The target is a putative restriction endonuclease domain-containing protein from Verrucomicrobiota.

Target sequence: MSETYEEIVEGETYLRMPPGARHEVICTRLHELIAASLANIATTRLLPRRSVVQIASGTLVRPDLALVTVATGKVWLAAEIISSDDHRPDTVTKKQIYEELNIPRLWMIDPRYDNVEVYHGSQYGLMLKRILAGRETLTEQLLPTLQVTIAELFQA

Starting minibinder sequence: RDYEELRRGAFKVFNELQMLFLRFVKGPLAKVIREGGDEEDAREAFREFVRENRDEIEEIAEMEEEILA

Predicted structure:
């Protein structure tokens, strides 16, 4: 069953191929860990993967993972798992889109190299704060029980 | 004329270079080492990394020109 989906960036429609098996294993693993970390946090909601999120007029994205503030519906954390084919030169980078939103947190998860880049929003745009790999752990202050060992996230 | 503007610009340039270096080390280079590759494999990984990150590298060069203008 085909699961291609559309994203719209500044009025232009982009057809995205369905994610591969490894991408979805990682995505599921991350969703389970995040959902567990939200057990006692009523102010944040985890969206289903690739839910439509409107960034601006004419820009609709479908992030692999998104956390929204319940009171406002605003996304405060997004995570994107980079597919091996996302490095095409004519593709608008997701980082630019989230930078325009001034998203507080962005995680870029790269299965080519088994690492995670952690970005924080700031008055100067998205700041790359850490690059995590191996036995290092991904944490988030607003999710105090979350600990993700990077090697375990990427295990086959 | 503002010393604070120069300082912020220089800081941003050096921060971007440090992060770009770490992206190579913790990505392509780490993969070469993990898979038992040799020095030539690492050099090829660096060449590919530069190609893939050309836009960011050029952006950093443009920031330097603005600071020195």
């Amino acid at each position: 069953m085909s699961e291609t989906y559309e994203e719209i960036v500044e009025g232009e429609t982009y057809l995205r191929m369905p994610p591969g098996a490894r991408h979805e294993v990682i995505c599921t693993r991350l969703h389970e860990l995040i959902a567990a970390s939200l057990a006692n946090i009523a102010t944040t909601r985890l969206l289903p993967r690739r839910s439509v999120v409107q960034i601006a007029s004419g820009t609709l994205v479908r992030p692999d993972l998104a956390l929204v503030t319940v009171a406002t519906g605003k996304v405060w954390l997004a995570a994107e798992i980079i597919s091996s084919d996302d490095h095409r030169p004519d593709t608008v980078t997701k980082k630019q889109i989230y930078e325009e939103l001034n998203i507080p947190r962005l995680w870029m998860i790269d299965p080519r190299y088994d690492n995670v880049e952690v970005y924080h929003g700031s008055q100067y745009g998205l700041m790359l704060k850490r690059i995590l790999a191996g036995r290092e752990t991904l944490t988030e202050q607003l999710l105090p029980t979350l600990q993700v060992t990077i090697a375990e996230l990427f295990q086959a | 004329r503002d010393y604070e503007e120069l300082r912020r610009g220089a800081f941003k340039v050096f921060n971007e270079l440090q992060m770009l270096f770490l992206r190579f080390v913790k990505g392509p280079l780490a993969k070469v080492i993990r898979e038992g590759g040799d020095e030539e494999d690492a050099r090829e990984a660096f060449r590919e990394f530069v190609r893939e990150n050309r836009d960011e590298i050029e952006e950093i060069a443009e920031m330097e020109e603005e600071i020195l203008a």

Nothing here was measured: the structures were predicted, and each effect on binding was computed from the modelled interface.

## Candidate 1: V25L and D55P

With V25L and D55P, predicted affinity rose over the starting design. Neither position, 25 in helix 1 or 55 in helix 2, touched the target consistently before or after, so the contacts do not explain the gain. This candidate became the template, the best design so far and the basis for the next mutations.

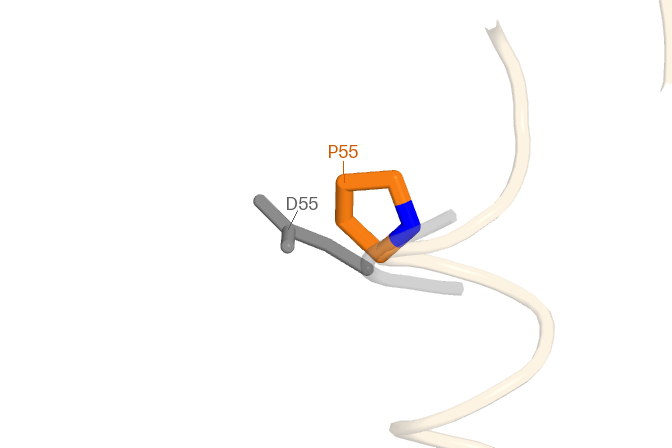
The binder's D55P, old side chain in gray and new in orange, with no target residue (blue in close-ups) near enough to draw. Each close-up shows one of several predicted models, with close polar atoms joined by dashes; the text follows the consensus of the predictions, so the two can differ.

## Candidate 2: R23F and R34Q

R23F and R34Q sent computed binding sharply down. Binder Arg23 had made a salt bridge with target Glu117 and a hydrogen bond to target Tyr119, whereas binder Arg34 only grazed target Tyr113. Phenylalanine can make neither polar bond, which points to R23F, although the candidate could not be placed reliably on the target.

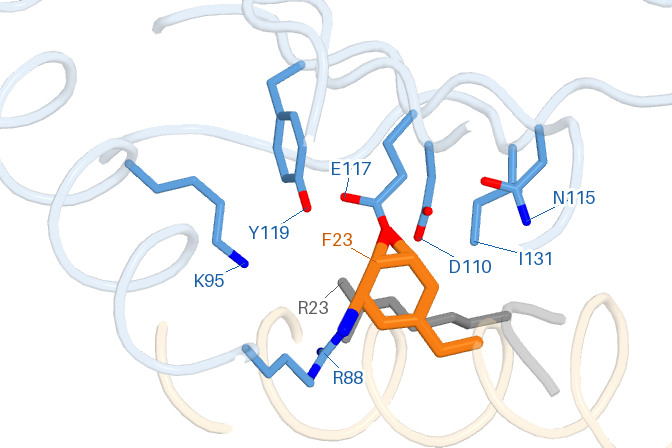
R23F among target residues including Lys95, Glu117 and Tyr119.

## Candidate 3: M19Y and R23N

Combining M19Y with R23N gave a far poorer predicted binder, with no dependable binding mode. In the template, Met19 lay against target Leu128. A rigid tyrosine may fit badly there, and asparagine is neutral and probably too short to replace arginine opposite target Glu117.

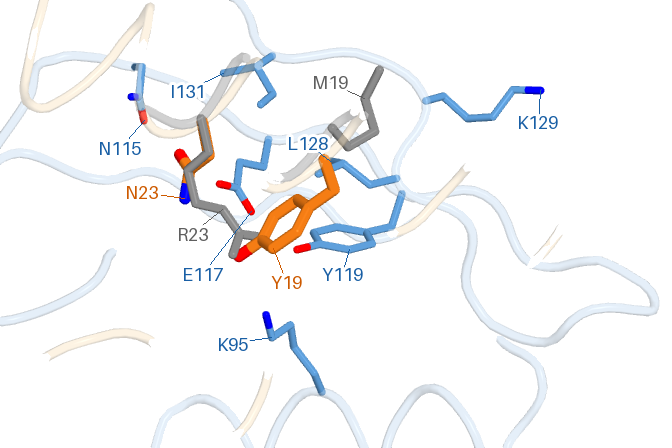
M19Y and R23N laid onto the template's pose, near target Glu117, Tyr119 and Leu128.

## Candidate 4: R8K and K31R

R8K and K31R together were predicted to diminish binding. The contacts offer no clear reason. Binder Lys8 rested against target Tyr124, which the arginine had only brushed, while binder Arg31 stayed on target Tyr113 and added a hydrogen bond to the backbone of target Arg112. Added contacts alone did not make a better design.

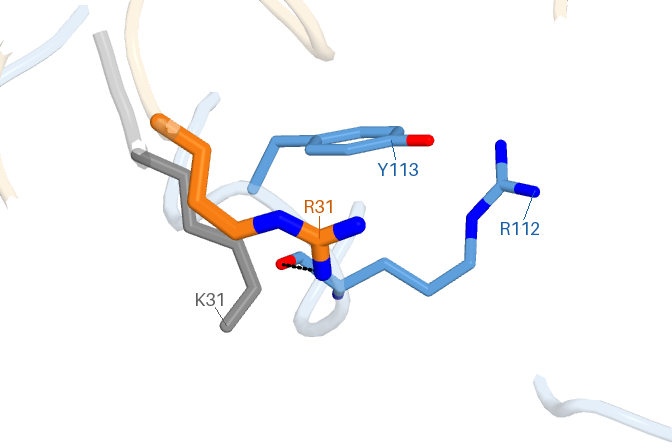
K31R beside target Arg112 and Tyr113.

## Candidate 5: M19Y and L25V

When M19Y was paired with the reversion L25V, predicted affinity fell and the binder's placement became uncertain. Binder Met19 had touched target Leu128 and Leu25 had no regular partner, so the tyrosine is the more obvious suspect. However, L25V also undid half of the first candidate's change and may have contributed.

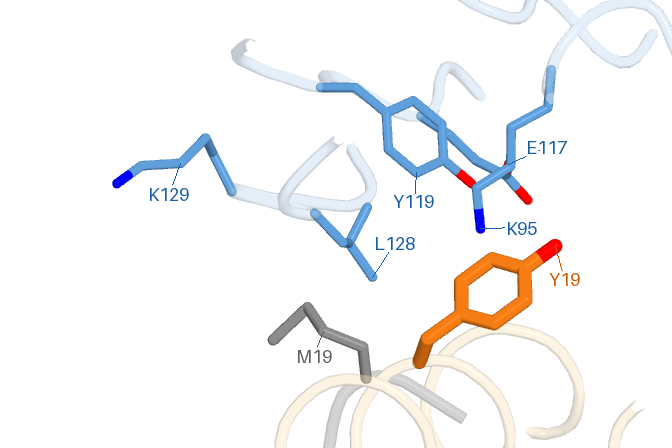
M19Y near target Lys95, Tyr119 and Leu128.

## Candidate 6: K12E and P28T

The candidate carrying K12E and P28T was expected to be a much weaker binder. The template's Lys12 had donated a hydrogen bond to the backbone of target Tyr124, which a glutamate side chain cannot do, and its Pro28 had sat against target Tyr113. Either loss could matter, and no trustworthy complex emerged to distinguish them.

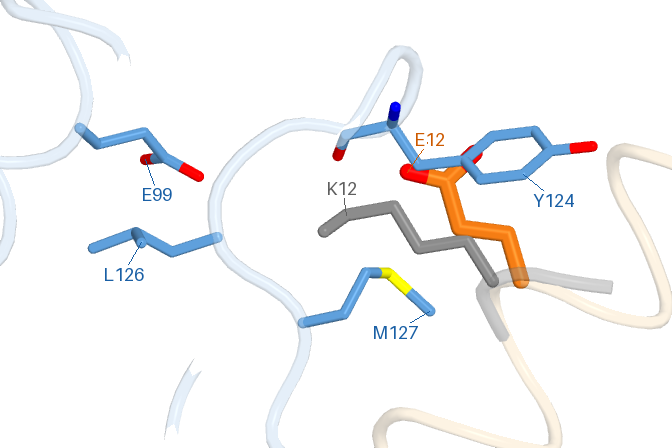
K12E overlaid on the template's pose, with target Glu99, Tyr124, Leu126 and Met127.

## Candidate 7: F11M and R23M

After F11M and R23M, computed binding went down steeply, and the binder found no convincing position. Its Phe11 had made no stable target contact, so the likelier cause was again the loss of Arg23. Methionine is long and flexible like arginine, but has no charge to pair with target Glu117.

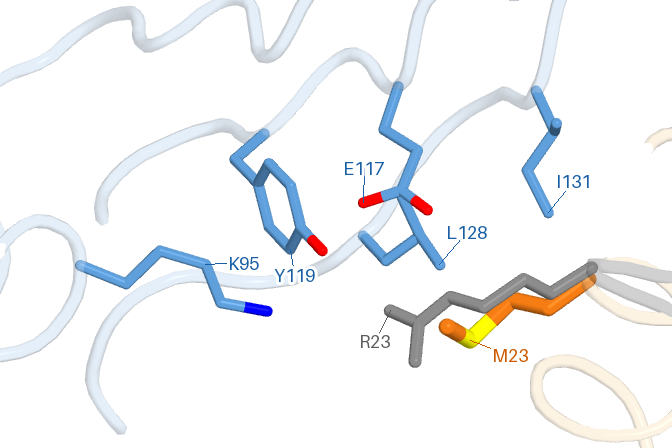
R23M with nearby target residues including Glu117, Tyr119 and Ile131.

## Candidate 8: K26L and G27I

K26L with G27I made predicted affinity fall a long way, leaving the arrangement of the complex in doubt. Binder Lys26 had formed a salt bridge with target Glu136, lain along target Ile131 and hydrogen bonded to its backbone. Leucine could preserve only the nonpolar part of that. Isoleucine may also have been crowded where binder Gly27 had skimmed target Tyr113 and Asn115.

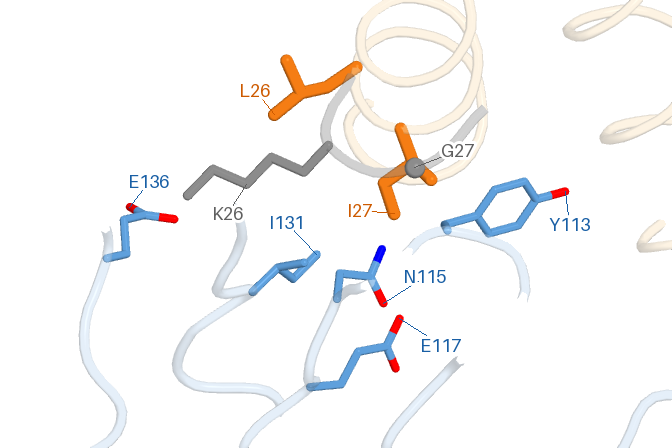
K26L and G27I laid onto the template's pose, near target Tyr113, Asn115, Ile131 and Glu136.

## Candidate 9: M19V and K26R

M19V and K26R were predicted to boost binding greatly, and both entered the template. Binder Val19 still met target Leu128, and Arg26 kept the lysine's interactions with target Asn115, Ile131 and Glu136. The new contacts appeared near the start of helix 1, where Glu4 packed and hydrogen bonded with target Tyr124, and Arg8 bonded to the backbone of target Gln123. The compact valine may have let the helix settle differently, or arginine's broader hydrogen-bonding group may have suited its site; the two effects cannot be separated.

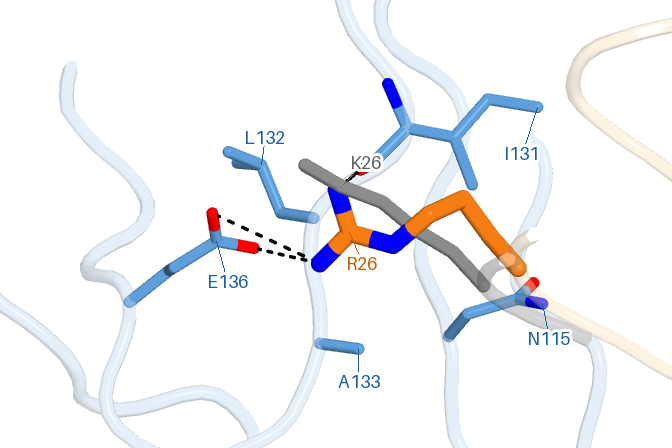
K26R with target residues including Asn115, Ile131 and Glu136.

## Candidate 10: R7E and F11I

R7E and F11I left computed binding essentially unchanged, and the template stayed as it was. Binder Glu7 lacked the arginine's hydrogen bond to target Tyr124, and binder Glu4 also let go of that ring. Ile11, like the phenylalanine, touched target Tyr124 and Met127. Binder Asn15 gained packing against that methionine, perhaps offsetting the losses.

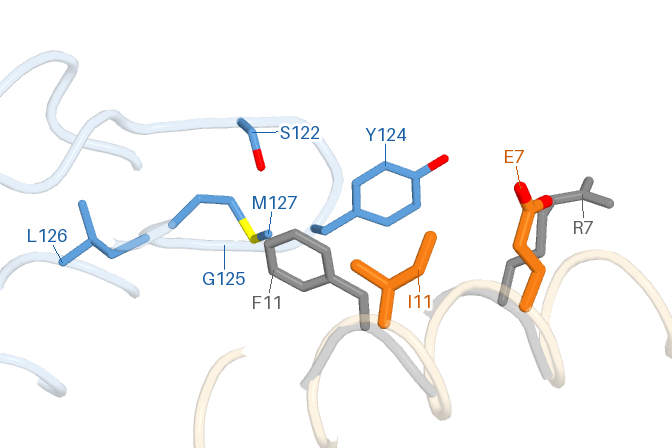
F11I and R7E beside the target stretch from Ser122 to Met127.

## Candidate 11: V19M and E52Q

Introducing V19M and E52Q produced a much poorer predicted binder. The restored Met19 reached target Lys95 as well as Leu128, while binder Gln52 kept only a glancing contact with target Arg112 in place of a salt bridge. Both the lost charge pair and the extra length at position 19 are plausible causes.

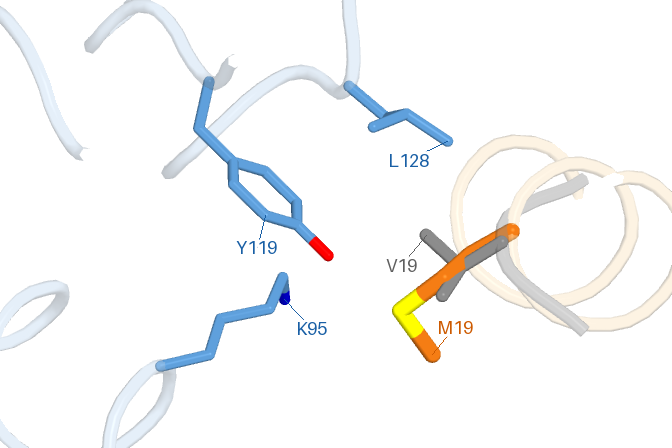
V19M next to target Lys95, Tyr119 and Leu128.

## Candidate 12: F11I and K31R

With F11I and K31R together, computed binding went up, making this the new template. Curiously, both positions lost contacts: binder Ile11 kept target Tyr124 but not Met127, and binder Arg31 no longer held target Tyr113. Elsewhere, binder Asn15 and Arg23 gained packing on target Met127 and Tyr113, respectively, so the benefit may have been indirect. Each mutation had already appeared in a pair that brought no gain, a reminder that a pair's outcome cannot be assigned to each member.

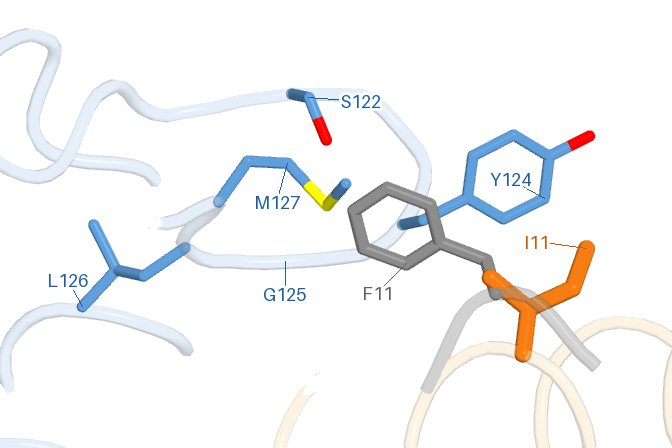
F11I with target residues including Tyr124 and Met127.

## Candidate 13: V19R and E52Y

V19R and E52Y were predicted to diminish binding severely. Binder Arg19 gained a hydrogen bond to target Tyr119 but brought a positive charge close to target Lys95, probably an unfavorable trade. Binder Glu52, which in this template hydrogen bonded to target Tyr113 and, through the backbone, to target Arg112, gave way to a tyrosine that hardly reached either.

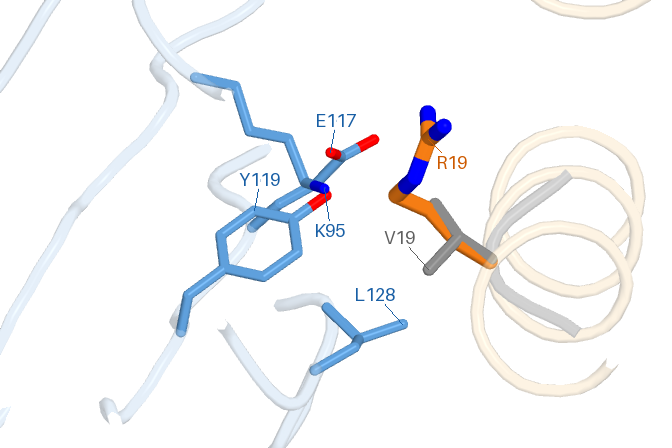
V19R among target Lys95, Glu117, Tyr119 and Leu128.

## Candidate 14: E16I and E56F

The E16I and E56F candidate was expected to be a weaker binder. Its Ile16 gave up the glutamate's salt bridge with target Lys95, while its Phe56 lay against that lysine as well as target Val92. The binder shifted, and its Lys12 lost a salt bridge with target Glu99. The new packing apparently did not repay the lost charge pairs.

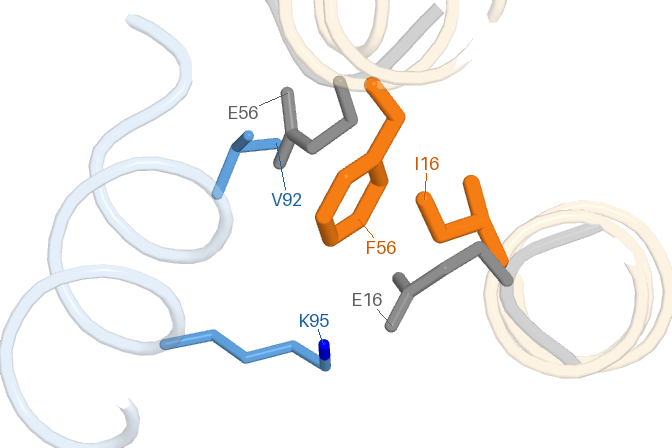
E56F and E16I near target Val92 and Lys95, with the template laid onto the new pose.

## Candidate 15: I11M and F49L

Under I11M and F49L, predicted affinity fell markedly. Binder Met11 still touched target Tyr124, but Leu49 lost the phenylalanine's contact with target Tyr113, and binder Glu52 lost its hydrogen bond and packing there too. This suggests that the aromatic ring at 49 helped seat helix 2 against the tyrosine, though I11M may share responsibility.

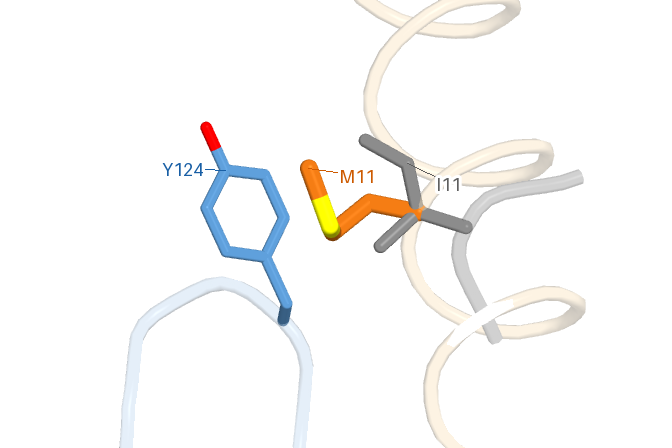
I11M against target Tyr124.

## Candidate 16: R23F and E59K

R23F plus E59K drove computed binding far down. Binder Phe23 found packing against target Arg88 and Tyr113, but the salt bridge to target Glu117 was gone and the binder moved. Its Lys59 only brushed target Gln96, where glutamate had made a hydrogen bond and also touched target Val92. Both polar losses probably counted.

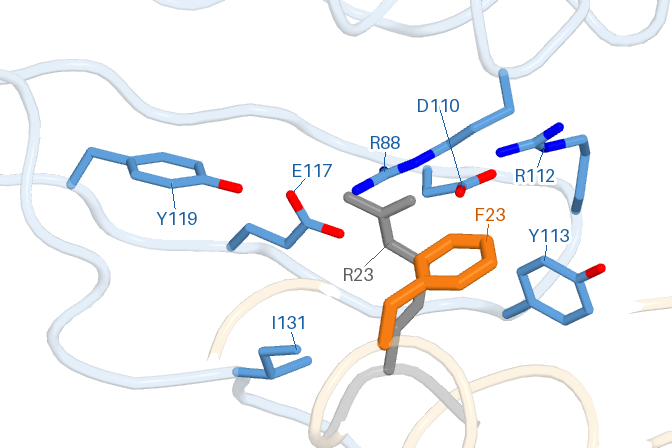
R23F surrounded by target residues including Arg88, Tyr113 and Glu117.

## Candidate 17: E4N and N53E

E4N and N53E yielded a substantially poorer predicted binder. Position 4 had no lasting target contact either way, whereas binder Asn53 had hydrogen bonded to target Tyr113 and its replacement merely grazed target His87 and Arg88. The salt bridges from binder Lys12 and Glu16 also disappeared, so a disturbance at 53 may have spread across the interface.

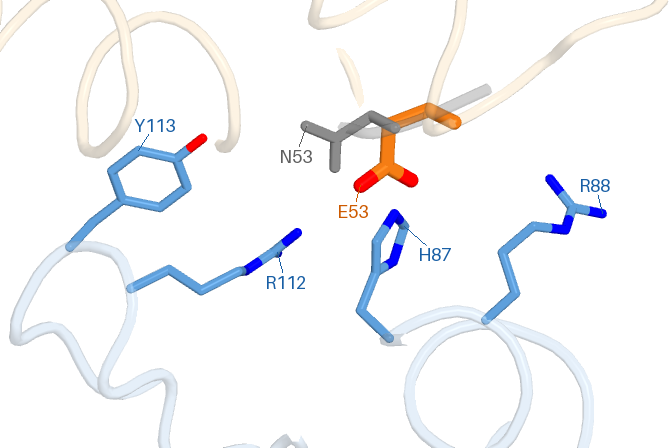
N53E with target His87, Arg88, Arg112 and Tyr113.

## Candidate 18: P28F and E59V

With P28F and E59V, predicted affinity fell heavily. Binder Val59 kept contact with target Val92 but could not hydrogen bond to target Gln96. Binder Phe28 still lay on target Tyr113, yet binder Phe49 and Glu52 lost their packing there, as though the larger side chain had displaced them.

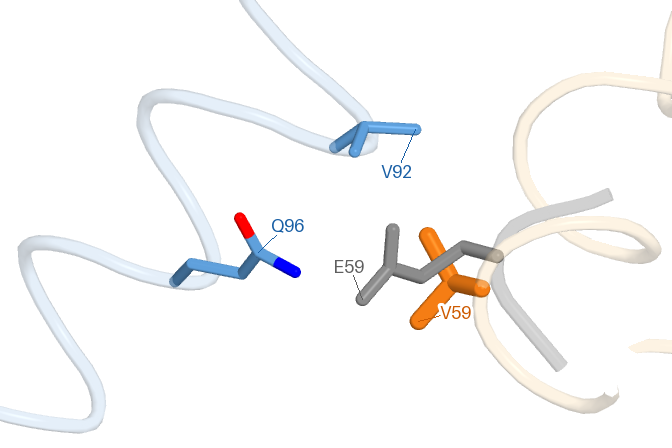
E59V beside target Val92 and Gln96.

## What this target wants from a binder

The best design was candidate 12, a far better predicted binder than the start, with a confidently modelled interface. It carried F11I, M19V, V25L, K26R, K31R and D55P.

Final sequence: RDYEELRRGAIKVFNELQVLFLRFLRGPLARVIREGGDEEDAREAFREFVRENRPEIEEIAEMEEEILA

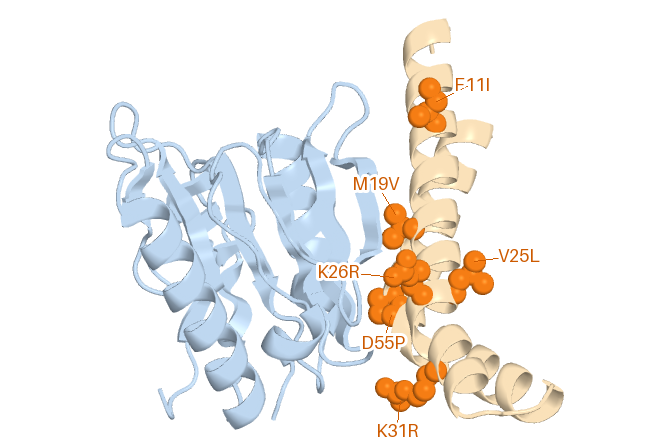
The whole final complex, target in pale blue and binder in pale orange, with side chains that differ from the start as orange spheres.

Because mutations always came in pairs, preferences at single positions remain inferences. On helix 1, the predictions favored long, positive side chains facing the target's acids: Arg23 for target Glu117 and Arg26 for target Glu136. Every candidate that removed either charge fared much worse. They also favored keeping binder Lys12 and Glu16 opposite target Glu99 and Lys95. At position 19, against target Tyr119 and Leu128, a small hydrophobic valine did best, and candidates that introduced tyrosine, arginine or methionine lost ground. Binder Arg7, Arg8 and Ile11 gathered around target Tyr124, though Arg7 seemed replaceable.

Target Tyr113 brought the two helices together, and the predictions favored surrounding it with a compact Pro28, an aromatic Phe49 and the hydrogen-bonding Glu52 and Asn53. Further along helix 2, Pro55 met target Arg88, Glu56 and Glu59 lay on target Val92, and Glu59 bonded to target Gln96.

The changes to avoid, according to these predictions, were trading salt bridges or hydrogen bonds for hydrophobic bulk, placing a large or positive residue at 19, and disturbing the side chains around target Tyr113.